Scientist: The site on this EMBRYO DEFECTIVE 1674-like protein from Solanoideae mixes exposed strand backbone, hydrophobic side chains and charges. How does an antibody Fv cover it without stranding polar groups away from water?
The target is: MAEANSFTLSSSFLKQVYLYDWWLIKADIGDGSKRLGVGGFTAKERPDGRVFHSTTIAKRRDTTTLVTVDGITILLSGFINRCRTLQNGFSSEVLKLF
The starting Fv, numbered sequentially along each chain, is: VH: QVQLQESGPGLVKPSETLSLTCTVSGGSKILFFNYWGWIRQPPGKGLEWIGSIYSSGRTSYNPSLKSRVTISVDTSKNQFSLKMNSMTAADTAVYYCARIDDFYFRGSSRFSTSYLQYWGQGTLVTVSS VL: QSALTQPPSVSGAPGQRVAISCTGSSANIGGGNAVHWYQQLPRTAPKLLIYGNNKRPSGVPDRFSGSQSGTSASLVITGLQPEDEADYFCQSDDSRDYSIVFGTGTKVTVL

Modelled complex:
Amino acid sequence: MAEANSFTLSSSFLKQVYLYDWWLIKADIGDGSKRLGVGGFTAKERPDGRVFHSTTIAKRRDTTTLVTVDGITILLSGFINRCRTLQNGFSSEVLKLF
Amino acid sequence: QVQLQESGPGLVKPSETLSLTCTVSGGSKILFFNYWGWIRQPPGKGLEWIGSIYSSGRTSYNPSLKSRVTISVDTSKNQFSLKMNSMTAADTAVYYCARIDDFYFRGSSRFSTSYLQYWGQGTLVTVSS
Amino acid sequence: QSALTQPPSVSGAPGQRVAISCTGSSANIGGGNAVHWYQQLPRTAPKLLIYGNNKRPSGVPDRFSGSQSGTSASLVITGLQPEDEADYFCQSDDSRDYSIVFGTGTKVTVL
Repeated sequence: MAEANSFTLSSSFLKQVYLYDWWLIKADIGDGSKRLGVGGFTAKERPDGRVFHSTTIAKRRDTTTLVTVDGITILLSGFINRCRTLQNGFSSEVLKLF
Repeated sequence: QVQLQESGPGLVKPSETLSLTCTVSGGSKILFFNYWGWIRQPPGKGLEWIGSIYSSGRTSYNPSLKSRVTISVDTSKNQFSLKMNSMTAADTAVYYCARIDDFYFRGSSRFSTSYLQYWGQGTLVTVSS
Repeated sequence: QSALTQPPSVSGAPGQRVAISCTGSSANIGGGNAVHWYQQLPRTAPKLLIYGNNKRPSGVPDRFSGSQSGTSASLVITGLQPEDEADYFCQSDDSRDYSIVFGTGTKVTVL
């Protein structure tokens, strides 16, 4: 089956997105505030130039599963990309939580 | 103030391999998270994306060129490189390297889109028998 | 490789308005992927002109504007000046294979 990562087609259904080599982001929610989000590559193998960025994380179901405020389930693969997370302005203390 | 410079031979014989290097300088390093690309433009023609590499080593290639293209990065030298096998006259073009940045729309979860923020000046590669 | 479609040329007198169309499909522009624009002056490298459909980098005059609707995008130059004579390329992403896809290019001639 082709890549099954989420998109907004038939927006009434919950979608899942797998993220590889993932990192934290400060999601801009349009009111000037920043909230915790996540980014990453949507395919395990090359060729994958597609990066996905979430909006605000609403909850963490478990160590590898996040749910966004826009209803997307994020499935994290592998360890956090520490360097990219730090480049996005997070402290090394935040990295200890993941 | 990022500066990119292509280097390599300007003349390649048919069937041989093109090897180009892009050196990045100025206020930006090839950091672990930057996205870098190669683009070509045959004389008098349009732009064609060849491929891209994240500094982590992840690559993406134009499907029509994928079988003969390899892109690599050397972060210690602030360089990334293009190899293209089996060159023909149709591959004669100006070759550009570029830094690619991600764009995201606000307010929702989305795939990034890519744009070419900084371009090198280009190098002409002629394939001649 | 399939490209985004642009008119081969447009022209206008100094001070006039010109518009350049960029037509894609549901697999790129119509899939919600942003459109970016580049200006290529004669014998120079392309330069980013518009990104994210309608955003101008620092140093780009506000007489350049972009828009997107459906499967198409448009670059508008108002107050056309002689130095605007150049080739203009649109660019987006293909949602299916992650390719960077350029438009066919438009030569703007200032009469």

Colleague: Mainly through heavy-chain CDR-H3, which pairs backbone to backbone with the target's strand at Val51 and His53. All structures and binding changes here are computed, and none is checked by measurement.

Scientist: What about heavy-chain Tyr104 to Ser, Ser109 to Tyr and Ser112 to Arg, all in CDR-H3?

Colleague: Predicted binding is much weaker, with no reliable placement on the target. Originally, Tyr104 hydrogen-bonds to target His53, Ser109 to Thr55 and Asp70, and Ser112 to Val51. Larger side chains at 109 and 112 may crowd the strand, though the edits cannot be separated.

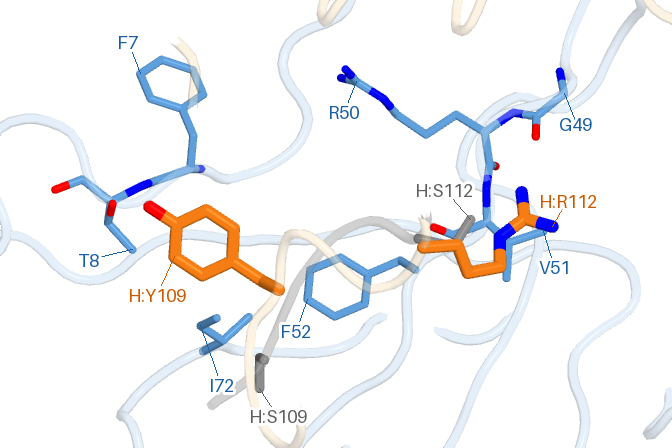
Heavy-chain Ser109 to Tyr and Ser112 to Arg, overlaid on the earlier pose near target Arg50, Val51 and Phe52, with old side chains gray, new ones orange and the target blue. The close-ups each come from a single predicted structure, whose polar contacts are dashed; the description keeps to bonds found in a majority of the models.

Scientist: And heavy-chain Leu31 to His, Phe32 to Asp and Phe33 to Leu in CDR-H1, with Ser109 to Gly?

Colleague: Computed binding goes down, and the pose is uncertain. Leu31 has no lasting contact, but both phenylalanines rest on the target helix at Cys83. Removing those rings and the Ser109 hydroxyl could loosen separate patches at once.

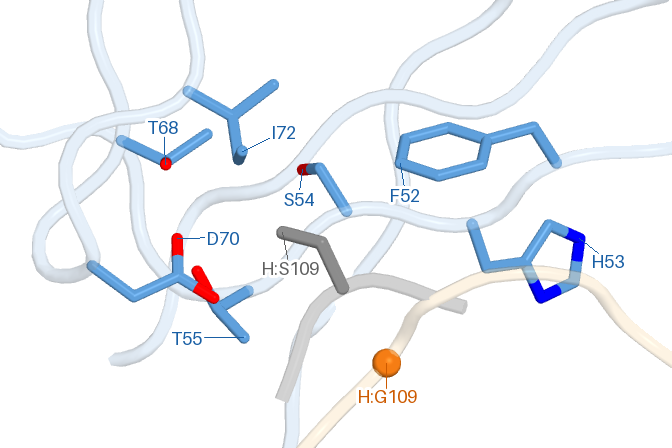
Heavy-chain Ser109 to Gly near target Phe52, Thr55 and Asp70.

Scientist: How does a candidate with heavy-chain Ser108 to Asn, Phe111 to Pro and Ser112 to Gln fare?

Colleague: Predicted affinity is far lower, and no dependable pose emerges. Ser108 only grazes the target, whereas Phe111 lies against its Thr42, Arg50 and Phe52. Proline restricts the backbone and might distort the pairing on either side, while glutamine adds bulk beside Val51.

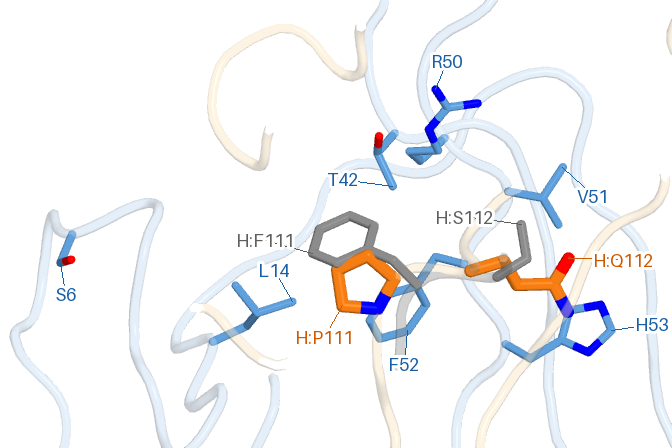
Heavy-chain Phe111 to Pro and Ser112 to Gln near target Arg50, Val51 and Phe52.

Scientist: Consider heavy-chain Arg58 to Glu in CDR-H2, with Ser108 to Tyr, Ser109 to Gly and Ser112 to Arg.

Colleague: Together they are expected to hurt badly. Arg58 forms a salt bridge with target Asp21 and hydrogen-bonds to the backbone of Ala43 and Lys44. Glutamate could repel that aspartate, but the CDR-H3 edits are also suspects, and the new pose is too doubtful to interpret. The starting design remains the incumbent.

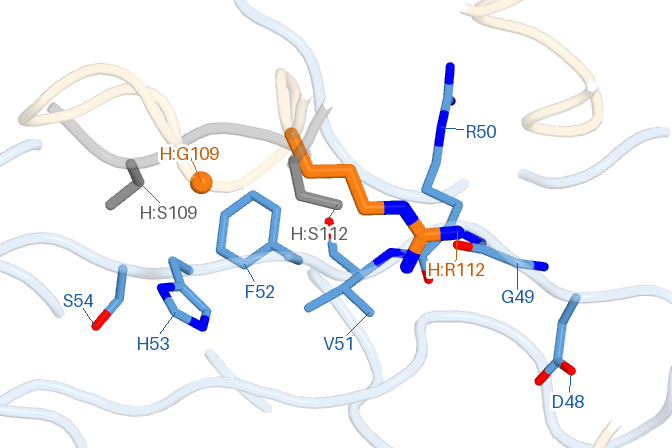
Heavy-chain Ser109 to Gly and Ser112 to Arg, overlaid on the earlier pose along target Arg50 to Ser54.

Scientist: What does light-chain Ser95 to Asp do in CDR-L3?

Colleague: Predicted binding is stronger. Serine merely brushes target Arg50, while aspartate forms a salt bridge with it, the likely source of the gain. Some CDR-H3 contacts shift too. This candidate becomes the incumbent.

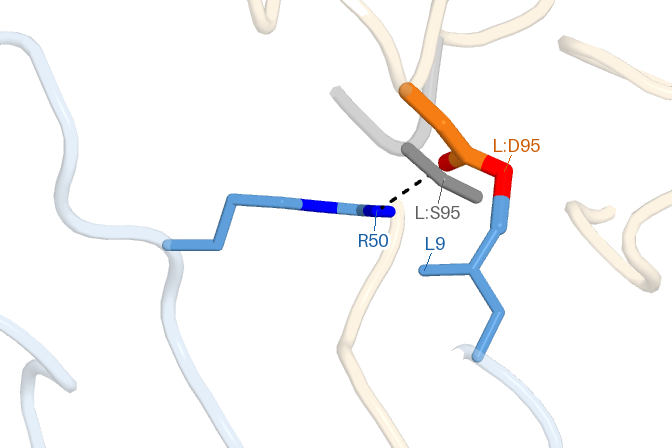
Light-chain Ser95 to Asp near target Arg50 and Leu9.

Scientist: And heavy-chain Phe33 to Gly on its own?

Colleague: It is predicted to be harmless, with no clear gain. The ring's packing on target Gln87 fades to a glancing contact. Meanwhile, heavy-chain Tyr54 picks up target Asn81 and Arg84, which may compensate. The incumbent keeps Phe33.

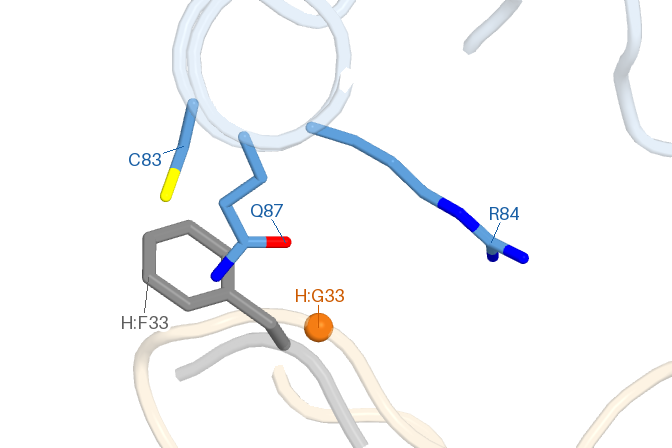
Heavy-chain Phe33 to Gly beside target Cys83, Arg84 and Gln87.

Scientist: What happens with heavy-chain Arg106 to Pro, Arg110 to Gly and Ser112 to Ala?

Colleague: Computed binding goes up, and all three carry forward. Pro106 still contacts target Asp28, giving up a hydrogen bond to Lys26 but removing a positive charge near Lys34. Gly110 and Ala112 preserve the backbone pairing with His53 and Val51, and Ala112's backbone also bonds to Arg50. Less repulsion and a compact fit may both contribute, though no edit is isolated.

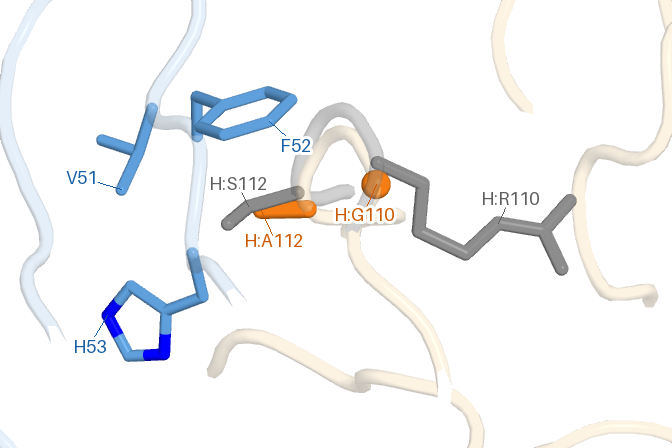
Heavy-chain Arg110 to Gly and Ser112 to Ala along target Val51, Phe52 and His53.

Scientist: What about heavy-chain Leu31 to Phe?

Colleague: Predicted affinity is essentially unchanged. Neither side chain makes lasting contact with the target, so the added ring seems to have nothing to grip. Leu31 stays.

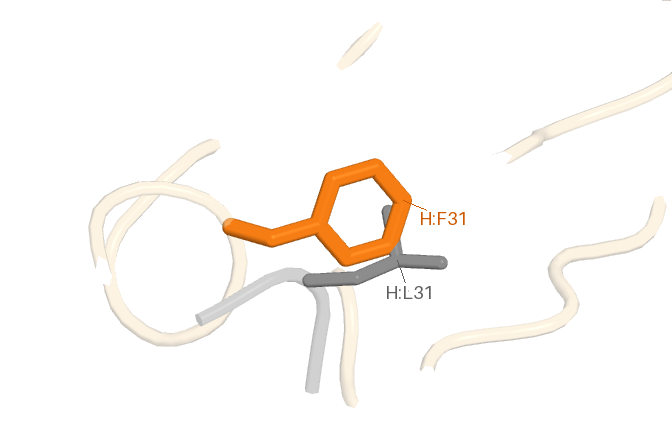
Heavy-chain Leu31 to Phe, with no target residue close enough to draw.

Scientist: Take heavy-chain Arg58 to Lys and Ser109 to Ala, with light-chain Asp93 to Ala and Asp95 to Tyr.

Colleague: That combination is predicted to be very harmful, and its placement is unreliable. It removes the Ser109 hydroxyl near target Asp70 and the Asp95 charge that pairs with Arg50. Lysine may also fail to copy Arg58's bond to the Ala43 backbone, while Asp93 has little contact to lose. The incumbent stands.

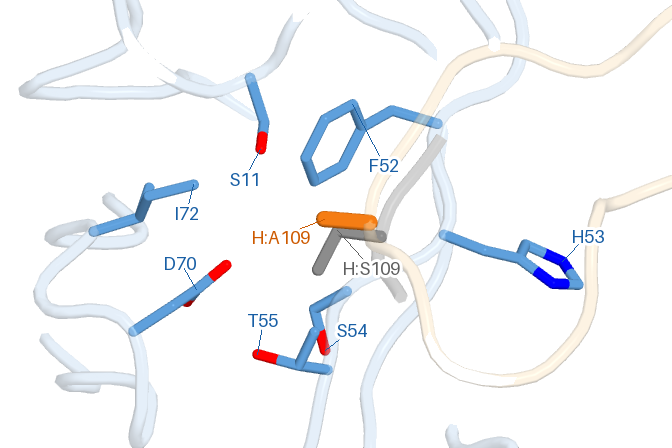
Heavy-chain Ser109 to Ala near target Ser54, Thr55 and Asp70.

Scientist: How about heavy-chain Tyr54 to Asp and Ser60 to Tyr in CDR-H2, plus Gly110 to Glu and Phe111 to Met?

Colleague: Computed binding goes down sharply, so none is kept. Glu110 retains the backbone bond and Met111 keeps phenylalanine's partners. But Asp54 hardly reaches target Phe41, which Tyr54 packs against, and Tyr60 gains only a faint touch. Heavy-chain Tyr104 also loses its bond to His53. Lost aromatic packing is a plausible cause, without being isolated.

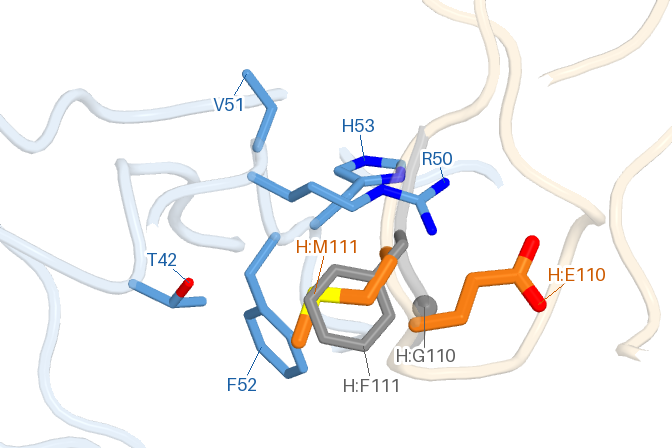
Heavy-chain Gly110 to Glu and Phe111 to Met near target Thr42, Arg50, Phe52 and His53.

Scientist: And light-chain Asp93 to Tyr alone?

Colleague: The edit is expected to help. Aspartate only skims target Arg50, whereas tyrosine packs against it, displacing light-chain Tyr98 from that role. Aromatic rings suit arginine's flat, charged group, and with Asp95 already supplying a countercharge, packing may be worth more here. Tyr93 joins the incumbent.

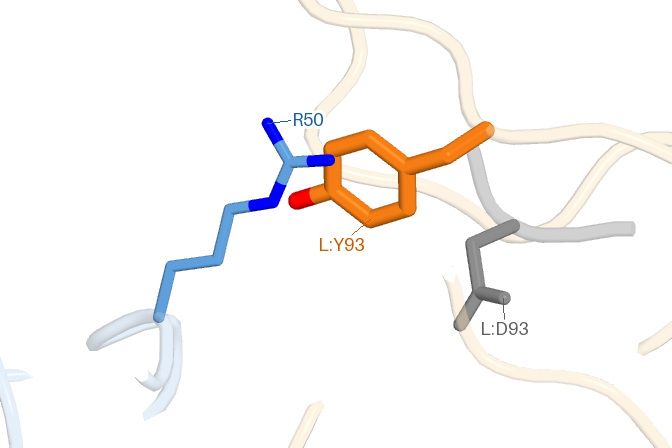
Light-chain Asp93 to Tyr beside target Arg50.

Scientist: What of heavy-chain Asp102 to Glu, Tyr104 to Ser and Phe111 to Leu, with light-chain Gly31 to Ala in CDR-L1?

Colleague: Predicted affinity is higher, making this the new incumbent. The longer Glu102 settles against target Val51. Ser104 gives up Val51 but hydrogen-bonds to His53, and Leu111 loses Thr42 while holding Arg50 and Phe52. Ala31 has no stable contact. The credit is shared, but Ser104's presence suggests that the first candidate's trouble lies at 109 or 112.

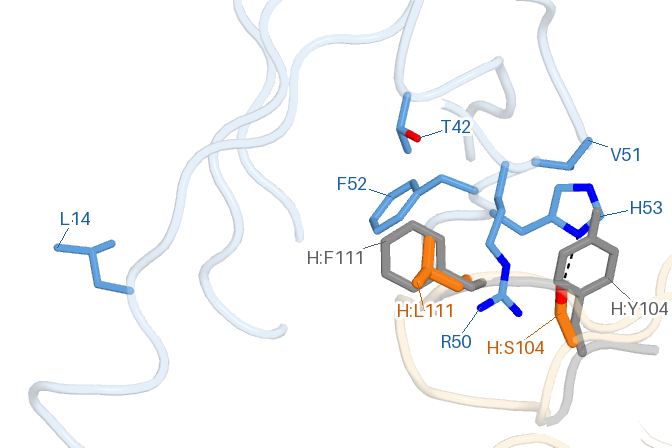
Heavy-chain Tyr104 to Ser and Phe111 to Leu near target Arg50, Phe52 and His53.

Scientist: What follows from heavy-chain Tyr54 to Arg?

Colleague: Predicted binding is far weaker, with no trustworthy pose. Tyrosine lies against target Phe41. Since the Asp54 candidate also fares poorly, this spot probably prefers a neutral ring to either charge.

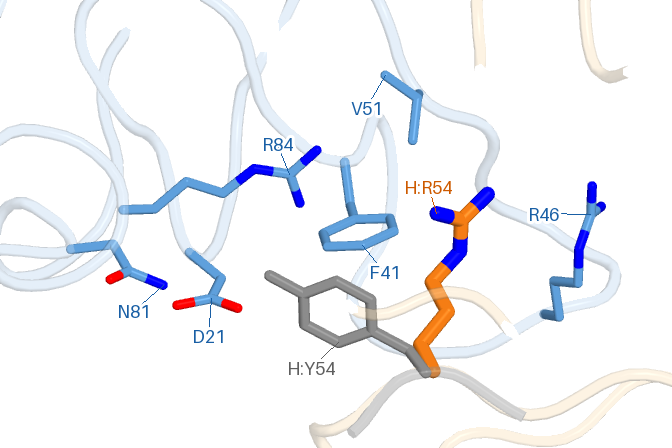
Heavy-chain Tyr54 to Arg, overlaid on the earlier pose near target Phe41, Arg46 and Arg84.

Scientist: And heavy-chain Ala112 to Asp?

Colleague: It is expected to hurt. Alanine's packing and backbone bond with target Val51 disappear, aspartate scarcely touches Arg50, and heavy-chain Ser104 loses His53. A carboxylate beside valine probably disrupts the pairing, despite the nearby positive charge. Ala112 stays.

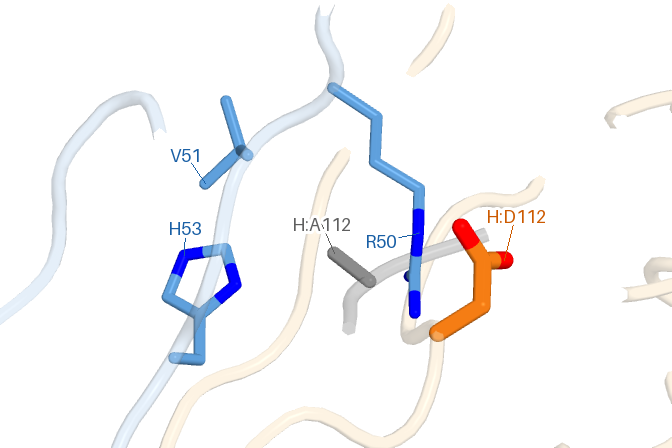
Heavy-chain Ala112 to Asp near target Arg50, Val51 and His53.

Scientist: How does heavy-chain Leu111 to Asp compare?

Colleague: Computed binding goes down steeply, and the pose becomes uncertain. Leucine covers target Phe52 and Arg50, as phenylalanine and methionine do. Aspartate probably pays to shed water there without replacing that hydrophobic contact.

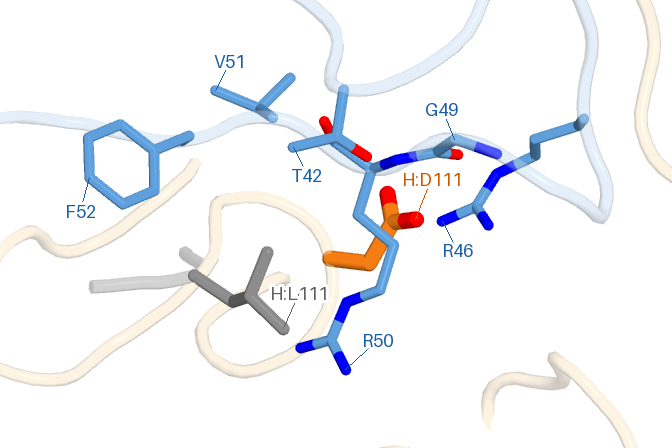
Heavy-chain Leu111 to Asp, overlaid on the earlier pose near target Thr42, Arg50 and Phe52.

Scientist: Which design is best overall?

Colleague: The incumbent, with heavy-chain Glu102, Ser104, Pro106, Gly110, Leu111 and Ala112, and light-chain Ala31, Tyr93 and Asp95. Its predicted binding is much stronger than the starting design's, and its interface is confidently modelled.
Its sequence is: VH: QVQLQESGPGLVKPSETLSLTCTVSGGSKILFFNYWGWIRQPPGKGLEWIGSIYSSGRTSYNPSLKSRVTISVDTSKNQFSLKMNSMTAADTAVYYCARIDEFSFPGSSGLATSYLQYWGQGTLVTVSS VL: QSALTQPPSVSGAPGQRVAISCTGSSANIGAGNAVHWYQQLPRTAPKLLIYGNNKRPSGVPDRFSGSQSGTSASLVITGLQPEDEADYFCQSYDDRDYSIVFGTGTKVTVL

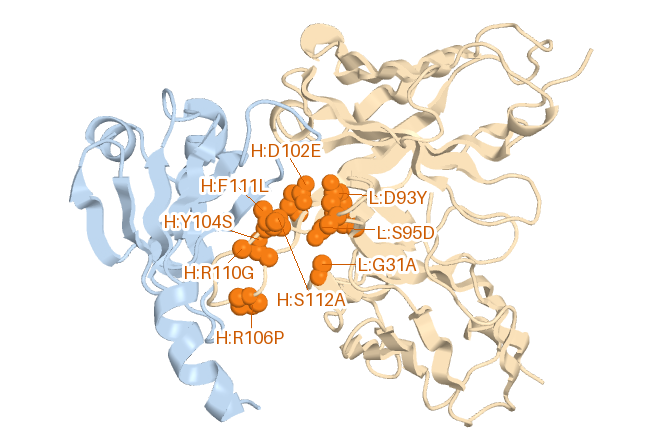
The final complex, with the target pale blue, the binder pale orange and the altered side chains as orange spheres.

Scientist: So what does this target want?

Colleague: The predictions favor intact CDR-H3 backbone pairing with target Val51 and His53, with a small neutral residue at heavy-chain 112 and a hydrophobic one at 111 against Phe52. They favor heavy-chain Tyr54 on target Phe41, and light-chain Asp95 and Tyr93 offering charge and a ring to Arg50. Heavy-chain Ser109 and Arg58 look worth keeping for their hydrogen bonds, although neither is edited alone, while heavy-chain 31 and 33 appear tolerant. They disfavor charge at heavy-chain 54, 111 and 112, and probably bulk at 109 and 112.